User: What chemical problem does this site pose for a binder? The target is a predicted nucleotidyltransferase from Eubacteriales, possibly one domain of it, and the binder is a 69-residue helical miniprotein.

Target: MVQTNAVKENINKLINDLQKKNIRVSYIVLYGSHAKGRAGKDSDIDIAVISPDFGQNPLNDSKVVYKSIFNLDIEPNFDVKTFSLEEFEKNNHYFVKEIKRTGKKIYPSV

Starting binder: DEERERKKTAKKYLKIIFRIIENQLRKRANGKSKEERDAAYDRLERLKSQIPKNLDDDEIFALFDELLD

Folding the sequences together gives this model.
Amino acid sequence: MVQTNAVKENINKLINDLQKKNIRVSYIVLYGSHAKGRAGKDSDIDIAVISPDFGQNPLNDSKVVYKSIFNLDIEPNFDVKTFSLEEFEKNNHYFVKEIKRTGKKIYPSV
Amino acid sequence: DEERERKKTAKKYLKIIFRIIENQLRKRANGKSKEERDAAYDRLERLKSQIPKNLDDDEIFALFDELLD
Repeated sequence: MVQTNAVKENINKLINDLQKKNIRVSYIVLYGSHAKGRAGKDSDIDIAVISPDFGQNPLNDSKVVYKSIFNLDIEPNFDVKTFSLEEFEKNNHYFVKEIKRTGKKIYPSV
Repeated sequence: DEERERKKTAKKYLKIIFRIIENQLRKRANGKSKEERDAAYDRLERLKSQIPKNLDDDEIFALFDELLD
């Protein structure tokens, strides 16, 4: 896994801001080229954000996360996919299976 | 300068707009064939290459506000 201190700090900022908005964060999974250690300097950082508070309105789920990223002035590299906890645990979406197969859970950290 | 910052912000907004659209597209693609999903992604990529060349910054800001309201 290629993960800088800046990326970890920004992930923590995002989690904290989402929690202030009463959005619980169950997992954050890094996937794509960054998970495989092949990312270039300008590549997007692909993350999945999983919450039991997501799922009813996926458009709104995405809007809330990107609002937090924007307001925190986090570097705009994050490309975010949102999933409900149920979707993720039960593999109820085709892309969840791919994220689980190729990704690395970076939150919670052990 | 102020104009350079506005263009930087507009580019950031446009990137966010497309990422939100892509997330929704992927959600709605569940249950579709790989061919159907790939075709939808190709269309989105074509739109992403065409749209930014003709929108000024104010049009991008208005689109962002409409999407995120």

Advisor: The site mixes aromatic rings, such as target Y66, F70 and Y94, with charges of both signs and exposed backbone. A binder has to cover the greasy parts without leaving polar groups buried and unpaired, and this one does so mainly with its first helix. All structures and binding outcomes here are computed, not measured.

User: Is the binder mutant N23→R, R37→Q, L67→V an upgrade?

Advisor: No, it is a large predicted downgrade. In the starting design, our incumbent, N23 on the first helix hydrogen-bonds to target T82, R37 on the second rests on target Y94, and the backbone of L67 on the third bonds to target K63. The mutant has no reliable docked structure. Arginine may be too long for the space asparagine fills, but the mutations cannot be separated.

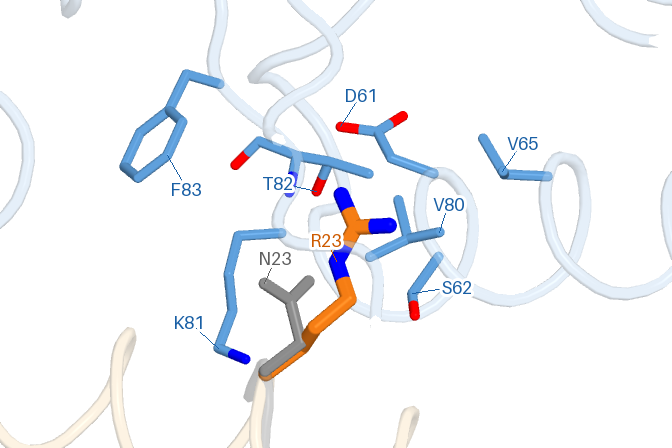
N23→R laid onto the incumbent's pose near target S62, K81 and T82, with the old side chain gray, the new one orange and target residues blue. Here and below, any dashes link polar atoms that lie close in one sampled model; only those that persist from model to model count as bonds in the text.

User: Is Y13→W, I20→F, E22→H, R37→Y expected to keep, gain or lose binding?

Advisor: It is likely to lose a great deal. Binder Y13 normally lies against target F70, and I20 against target S62, K63 and Y66. Larger rings might crowd these contacts, though without a trustworthy pose that is only an inference.

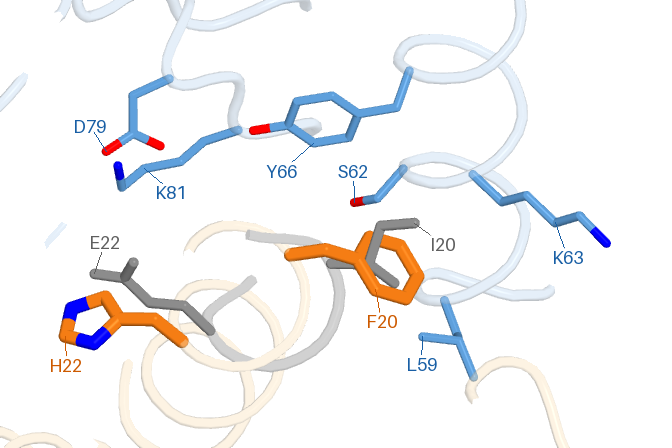
I20→F and E22→H near target S62, K63, Y66, D79 and K81.

User: With Y13→F and E22→R, does the binder become less sticky?

Advisor: Yes, far less sticky in the prediction, with no dependable pose. Position 13 loses only a hydroxyl, while position 22 reverses charge. Binder E22 sits near both target D79 and K81, so arginine may simply exchange one repulsion for another.

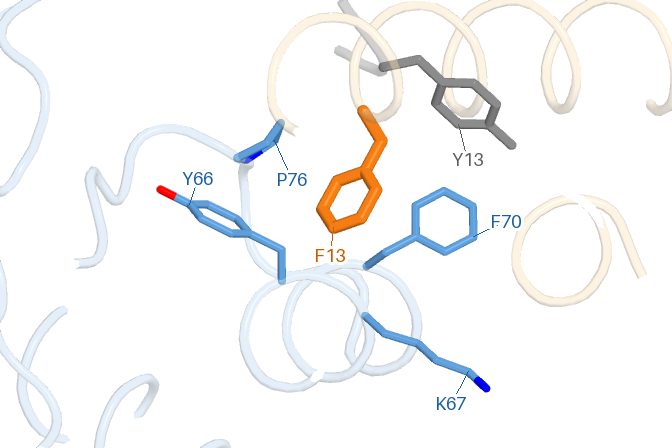
Y13→F near target Y66, K67, F70 and P76.

User: Would swapping the incumbent for K12→R, I16→A, R26→A improve our hit?

Advisor: No, it is a predicted setback. Binder R12 keeps the salt bridge to target D73 and adds hydrogen bonds to target I74 and N77. Binder A16 still touches target Y66 and F70, but A26 no longer reaches target K81 or Y94. The smaller alanines plausibly give up more buried surface than the new bonds repay.

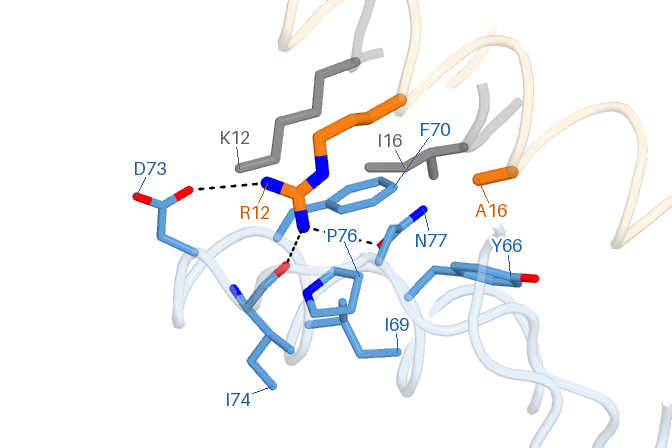
K12→R and I16→A near target Y66, F70, D73, I74 and N77.

User: I only have budget for mutants that improve binding. Does R19→K, E22→D, K27→Y, L68→Y qualify?

Advisor: It doesn't; predicted binding goes down. Binder D22 gains a salt bridge to target K81, but K19 loses arginine's contacts with target P76 and D79. Binder Y27 offers target E87 a hydrogen bond in place of a salt bridge, and Y68 loses leucine's hold on target K63. Together, the losses seem to outweigh the gain.

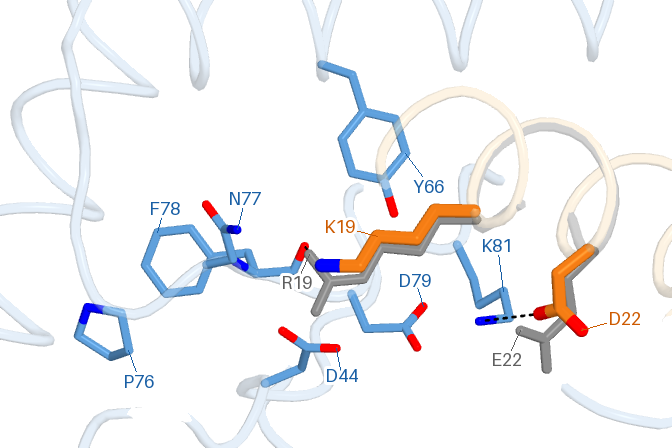
R19→K and E22→D near target D44, Y66, P76, D79 and K81.

User: Is R26→Y, A29→T, L67→P an upgrade?

Advisor: No, it is modelled as a steep downgrade, with no clear placement on the target. Binder R26 normally spans target K81, Y94 and F95, while A29 only grazes that tyrosine. A rigid ring at 26 may fit poorly, or proline may distort the third helix where its backbone meets target K63.

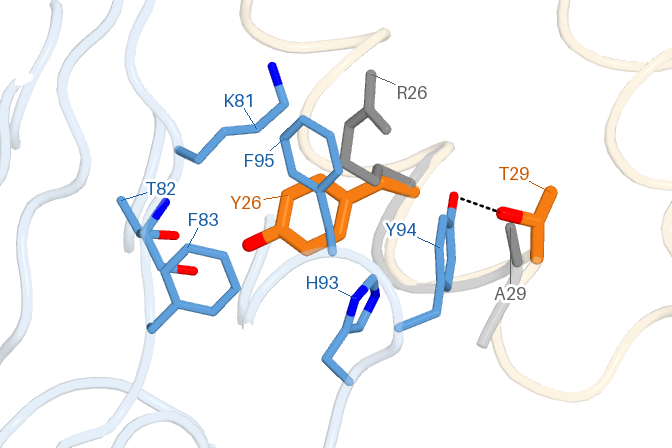
R26→Y and A29→T near target K81, H93, Y94 and F95.

User: Should I expect I20→M with N30→L to keep, gain or lose binding?

Advisor: Expect a large loss. Binder N30, in the loop after the first helix, hydrogen-bonds to the backbone of target N92 and Y94, which leucine's side chain cannot do. Methionine also replaces a compact branched shape at 20 with a flexible one. The pose is uncertain, and either could be responsible.

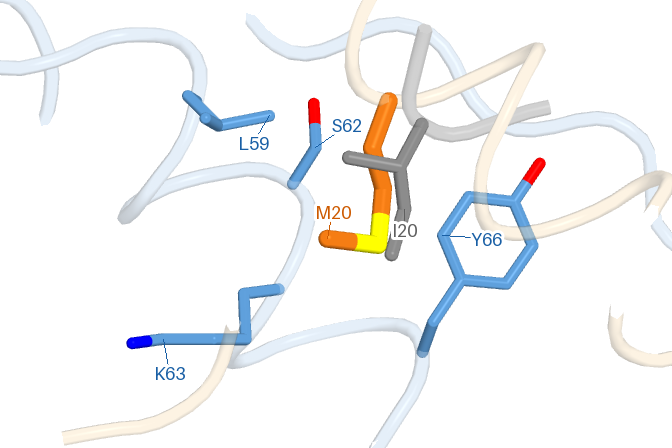
I20→M near target L59, S62, K63 and Y66.

User: Do K27→E, A29→Y and N30→D make the binder less sticky?

Advisor: Yes, it is predicted to be much less sticky. Binder K27 pairs with target E87, so glutamate would put two negative charges together, and aspartate at 30 lacks asparagine's side-chain hydrogen-bond donor. Both explanations rest on the incumbent's contacts, since this mutant docks unconvincingly.

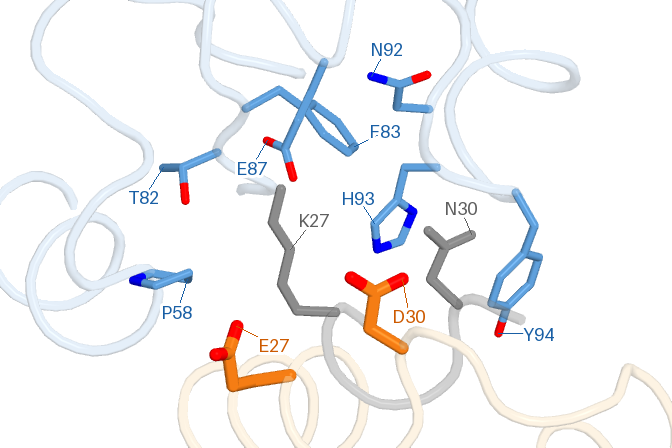
K27→E and N30→D near target T82, E87, N92 and Y94.

User: Would replacing the incumbent with I20→Q, L67→Y be an improvement?

Advisor: No, the computed result is a major setback, with no settled pose. Glutamine brings a polar amide to where binder I20 covers target Y66, which could cost hydration without supplying a partner. The bulky tyrosine at 67 may also contribute.

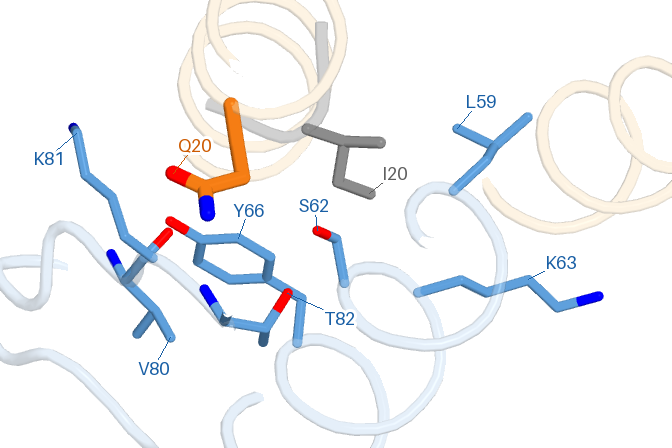
I20→Q near target L59, S62, K63 and Y66.

User: Does R43→E with L68→M earn a place in my budget?

Advisor: It does; predicted binding goes up, and this becomes the incumbent. Where binder L68 touches target K63, M68 lies against target Y66 and K67 and makes a backbone hydrogen bond to the latter. Binder I16 loses contact with target F70. Methionine's reach is the likelier cause, although position 43, which has no stable target contact, could act through overall charge or the second helix.

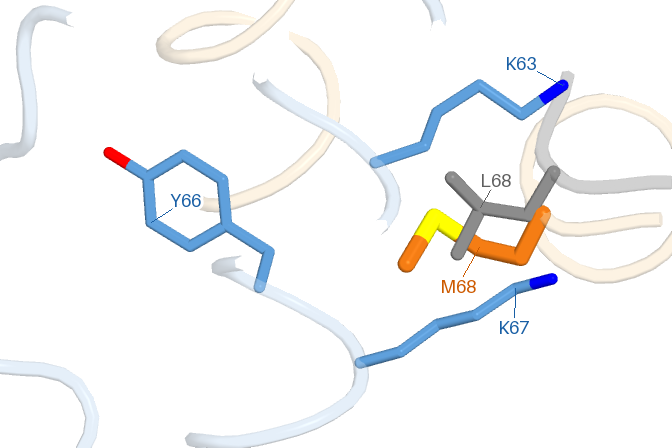
L68→M near target K63, Y66 and K67.

User: Is Q24→W with R37→F an upgrade on that?

Advisor: No, it is a severe predicted downgrade. Binder W24 still touches target L59 but loses glutamine's hydrogen bond to its backbone. Binder F37 adds contact with target F95, while binder R26 trades its bonds to target H93 and Y94 for contacts with target T82 and F83. That rearrangement may be costly, but the contacts do not fully explain so large a drop.

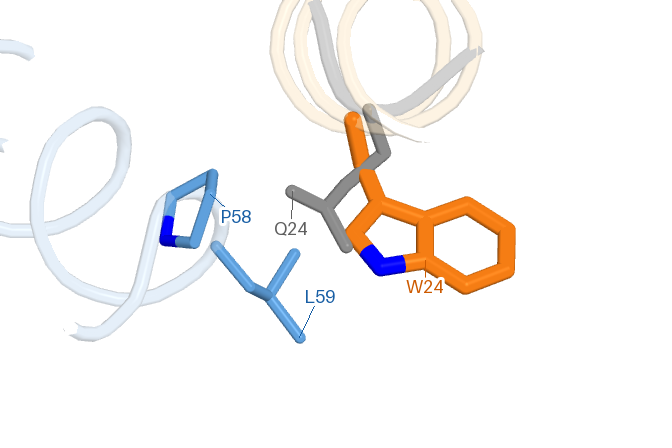
Q24→W beside target P58 and L59.

User: Is N23→D, A29→V, N30→R, Y41→Q likely to keep, gain or lose binding?

Advisor: It is likely to lose heavily, and no credible pose emerges. Both binder asparagines that bond to target backbone are replaced, as is Y41, which bonds from the second helix to target Y94. Aspartate keeps the shape at 23, but its charge may be expensive to bury.

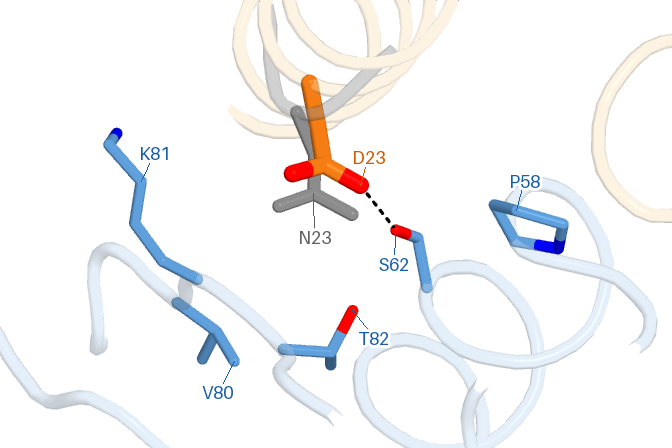
N23→D near target P58, S62, K81 and T82.

User: With K27→H and F64→Y, does the binder become less sticky?

Advisor: No, it is predicted to become stickier, and both mutations carry forward. Binder H27 gives up the salt bridge to target E87, keeps the bond to target T82's backbone, and gains contact with target F83 and H93. Binder N23 also picks up a bond to target P58's backbone. A compact polar ring seems to suit this aromatic corner, though Y64, without lasting target contact, could help indirectly.

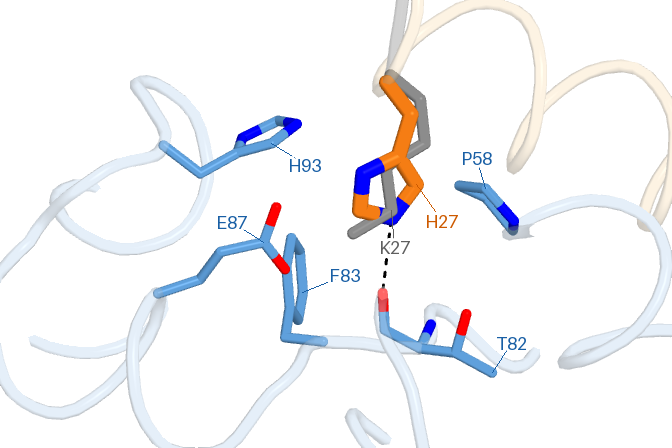
K27→H near target P58, T82, F83, E87 and H93.

User: Would moving to H27→Q, N30→L, L67→M improve our hit?

Advisor: No, it is a large modelled setback, and the docking is unresolved. The binder loses both the ring at 27 and the amide at 30. N30→L again accompanies a sharp fall, which suggests that its bonds to target backbone matter without isolating them.

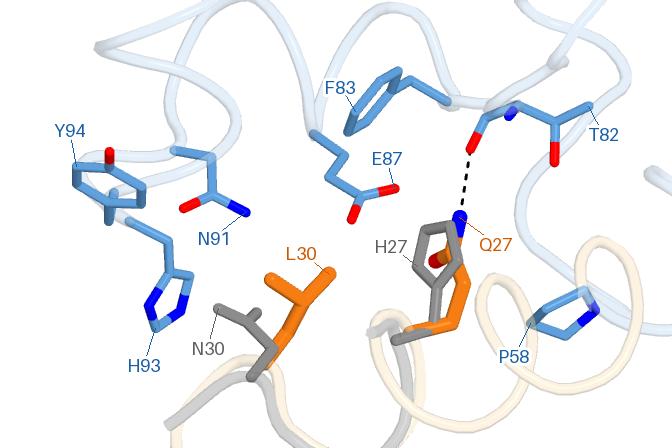
H27→Q and N30→L near target T82, F83, H93 and Y94.

User: Does E2→K, Q24→T, R26→M, A29→M qualify for the budget?

Advisor: It qualifies; computed binding rises, making it the incumbent. Binder M26 stays against target K81 and F95 without arginine's like charge beside that lysine, and adds packing with target F83 and H93. Binder M29 reaches target Y94, T24 loses the bond to target L59, and K2 makes no steady contact. Relief of repulsion at 26 is a reasonable explanation, but the credit belongs to the set.

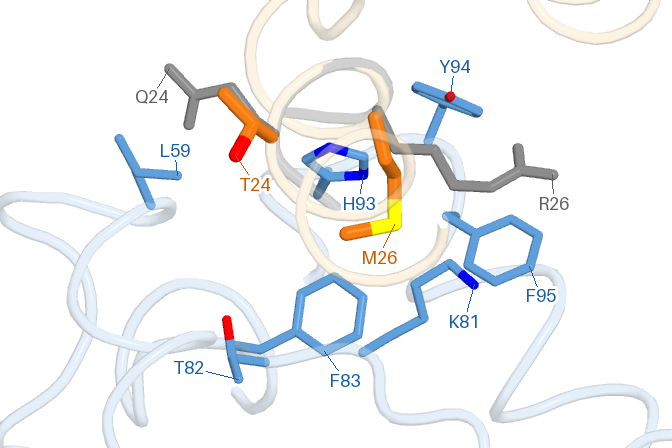
R26→M and Q24→T near target L59, K81, F83, H93 and F95.

User: Is Y13→M, R19→H, Y41→F an upgrade?

Advisor: Yes, it is a predicted upgrade, and all three are kept. Binder M13 still covers target F70, which binder I16 touches again. Binder H19 replaces the salt bridge to target D44 with a hydrogen bond and stays against target Y66 and D79. Binder F41 loses its bond to target Y94, and M26 takes over from M29 in packing on that ring. Better fit may offset the weaker polar contacts, but no single cause stands out.

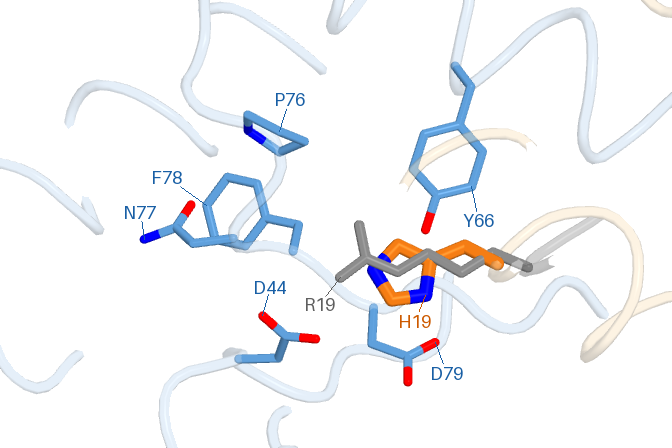
R19→H near target D44, Y66, F78 and D79.

User: Which design comes out best, and what does this target want?

Advisor: The best carries E2→K, Y13→M, R19→H, Q24→T, R26→M, K27→H, A29→M, Y41→F, R43→E, F64→Y and L68→M. It is predicted to bind far better than the start, with a confidently modelled interface.

Final binder: DKERERKKTAKKMLKIIFHIIENTLMHRMNGKSKEERDAAFDELERLKSQIPKNLDDDEIFALYDELMD

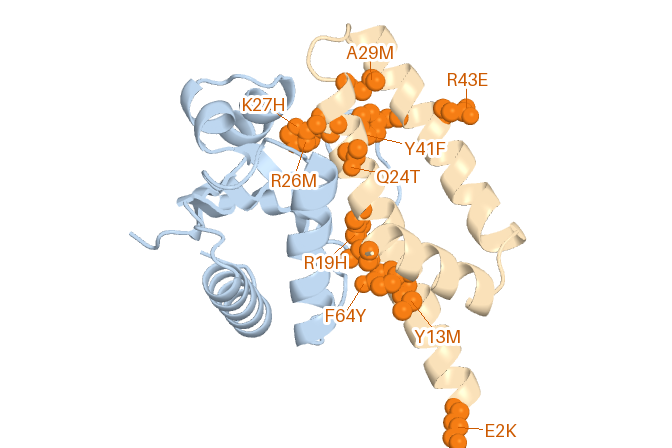
The final complex, with the target pale blue, the binder pale orange and side chains that differ from the start as orange spheres.

The predictions favor nonpolar side chains at binder 13, 16 and 20 over target F70 and Y66. They favor flexible methionine at binder 26, between target K81 and the nearby rings, and at binder 68, along target K63, Y66 and K67. Histidine suits binder 19 and 27, where it both packs and hydrogen-bonds, while binder K12 and K15 pair with target D73 and D44.

They also favor keeping binder N23 and N30, whose amides bond to target backbone, along with I20. Every mutant that alters one of these fares far worse, although always with other mutations present. With the same caution, the predictions argue against large rings at binder 20, 24 and 37, alanine at 16 and 26, and a negative charge at 27 facing target E87.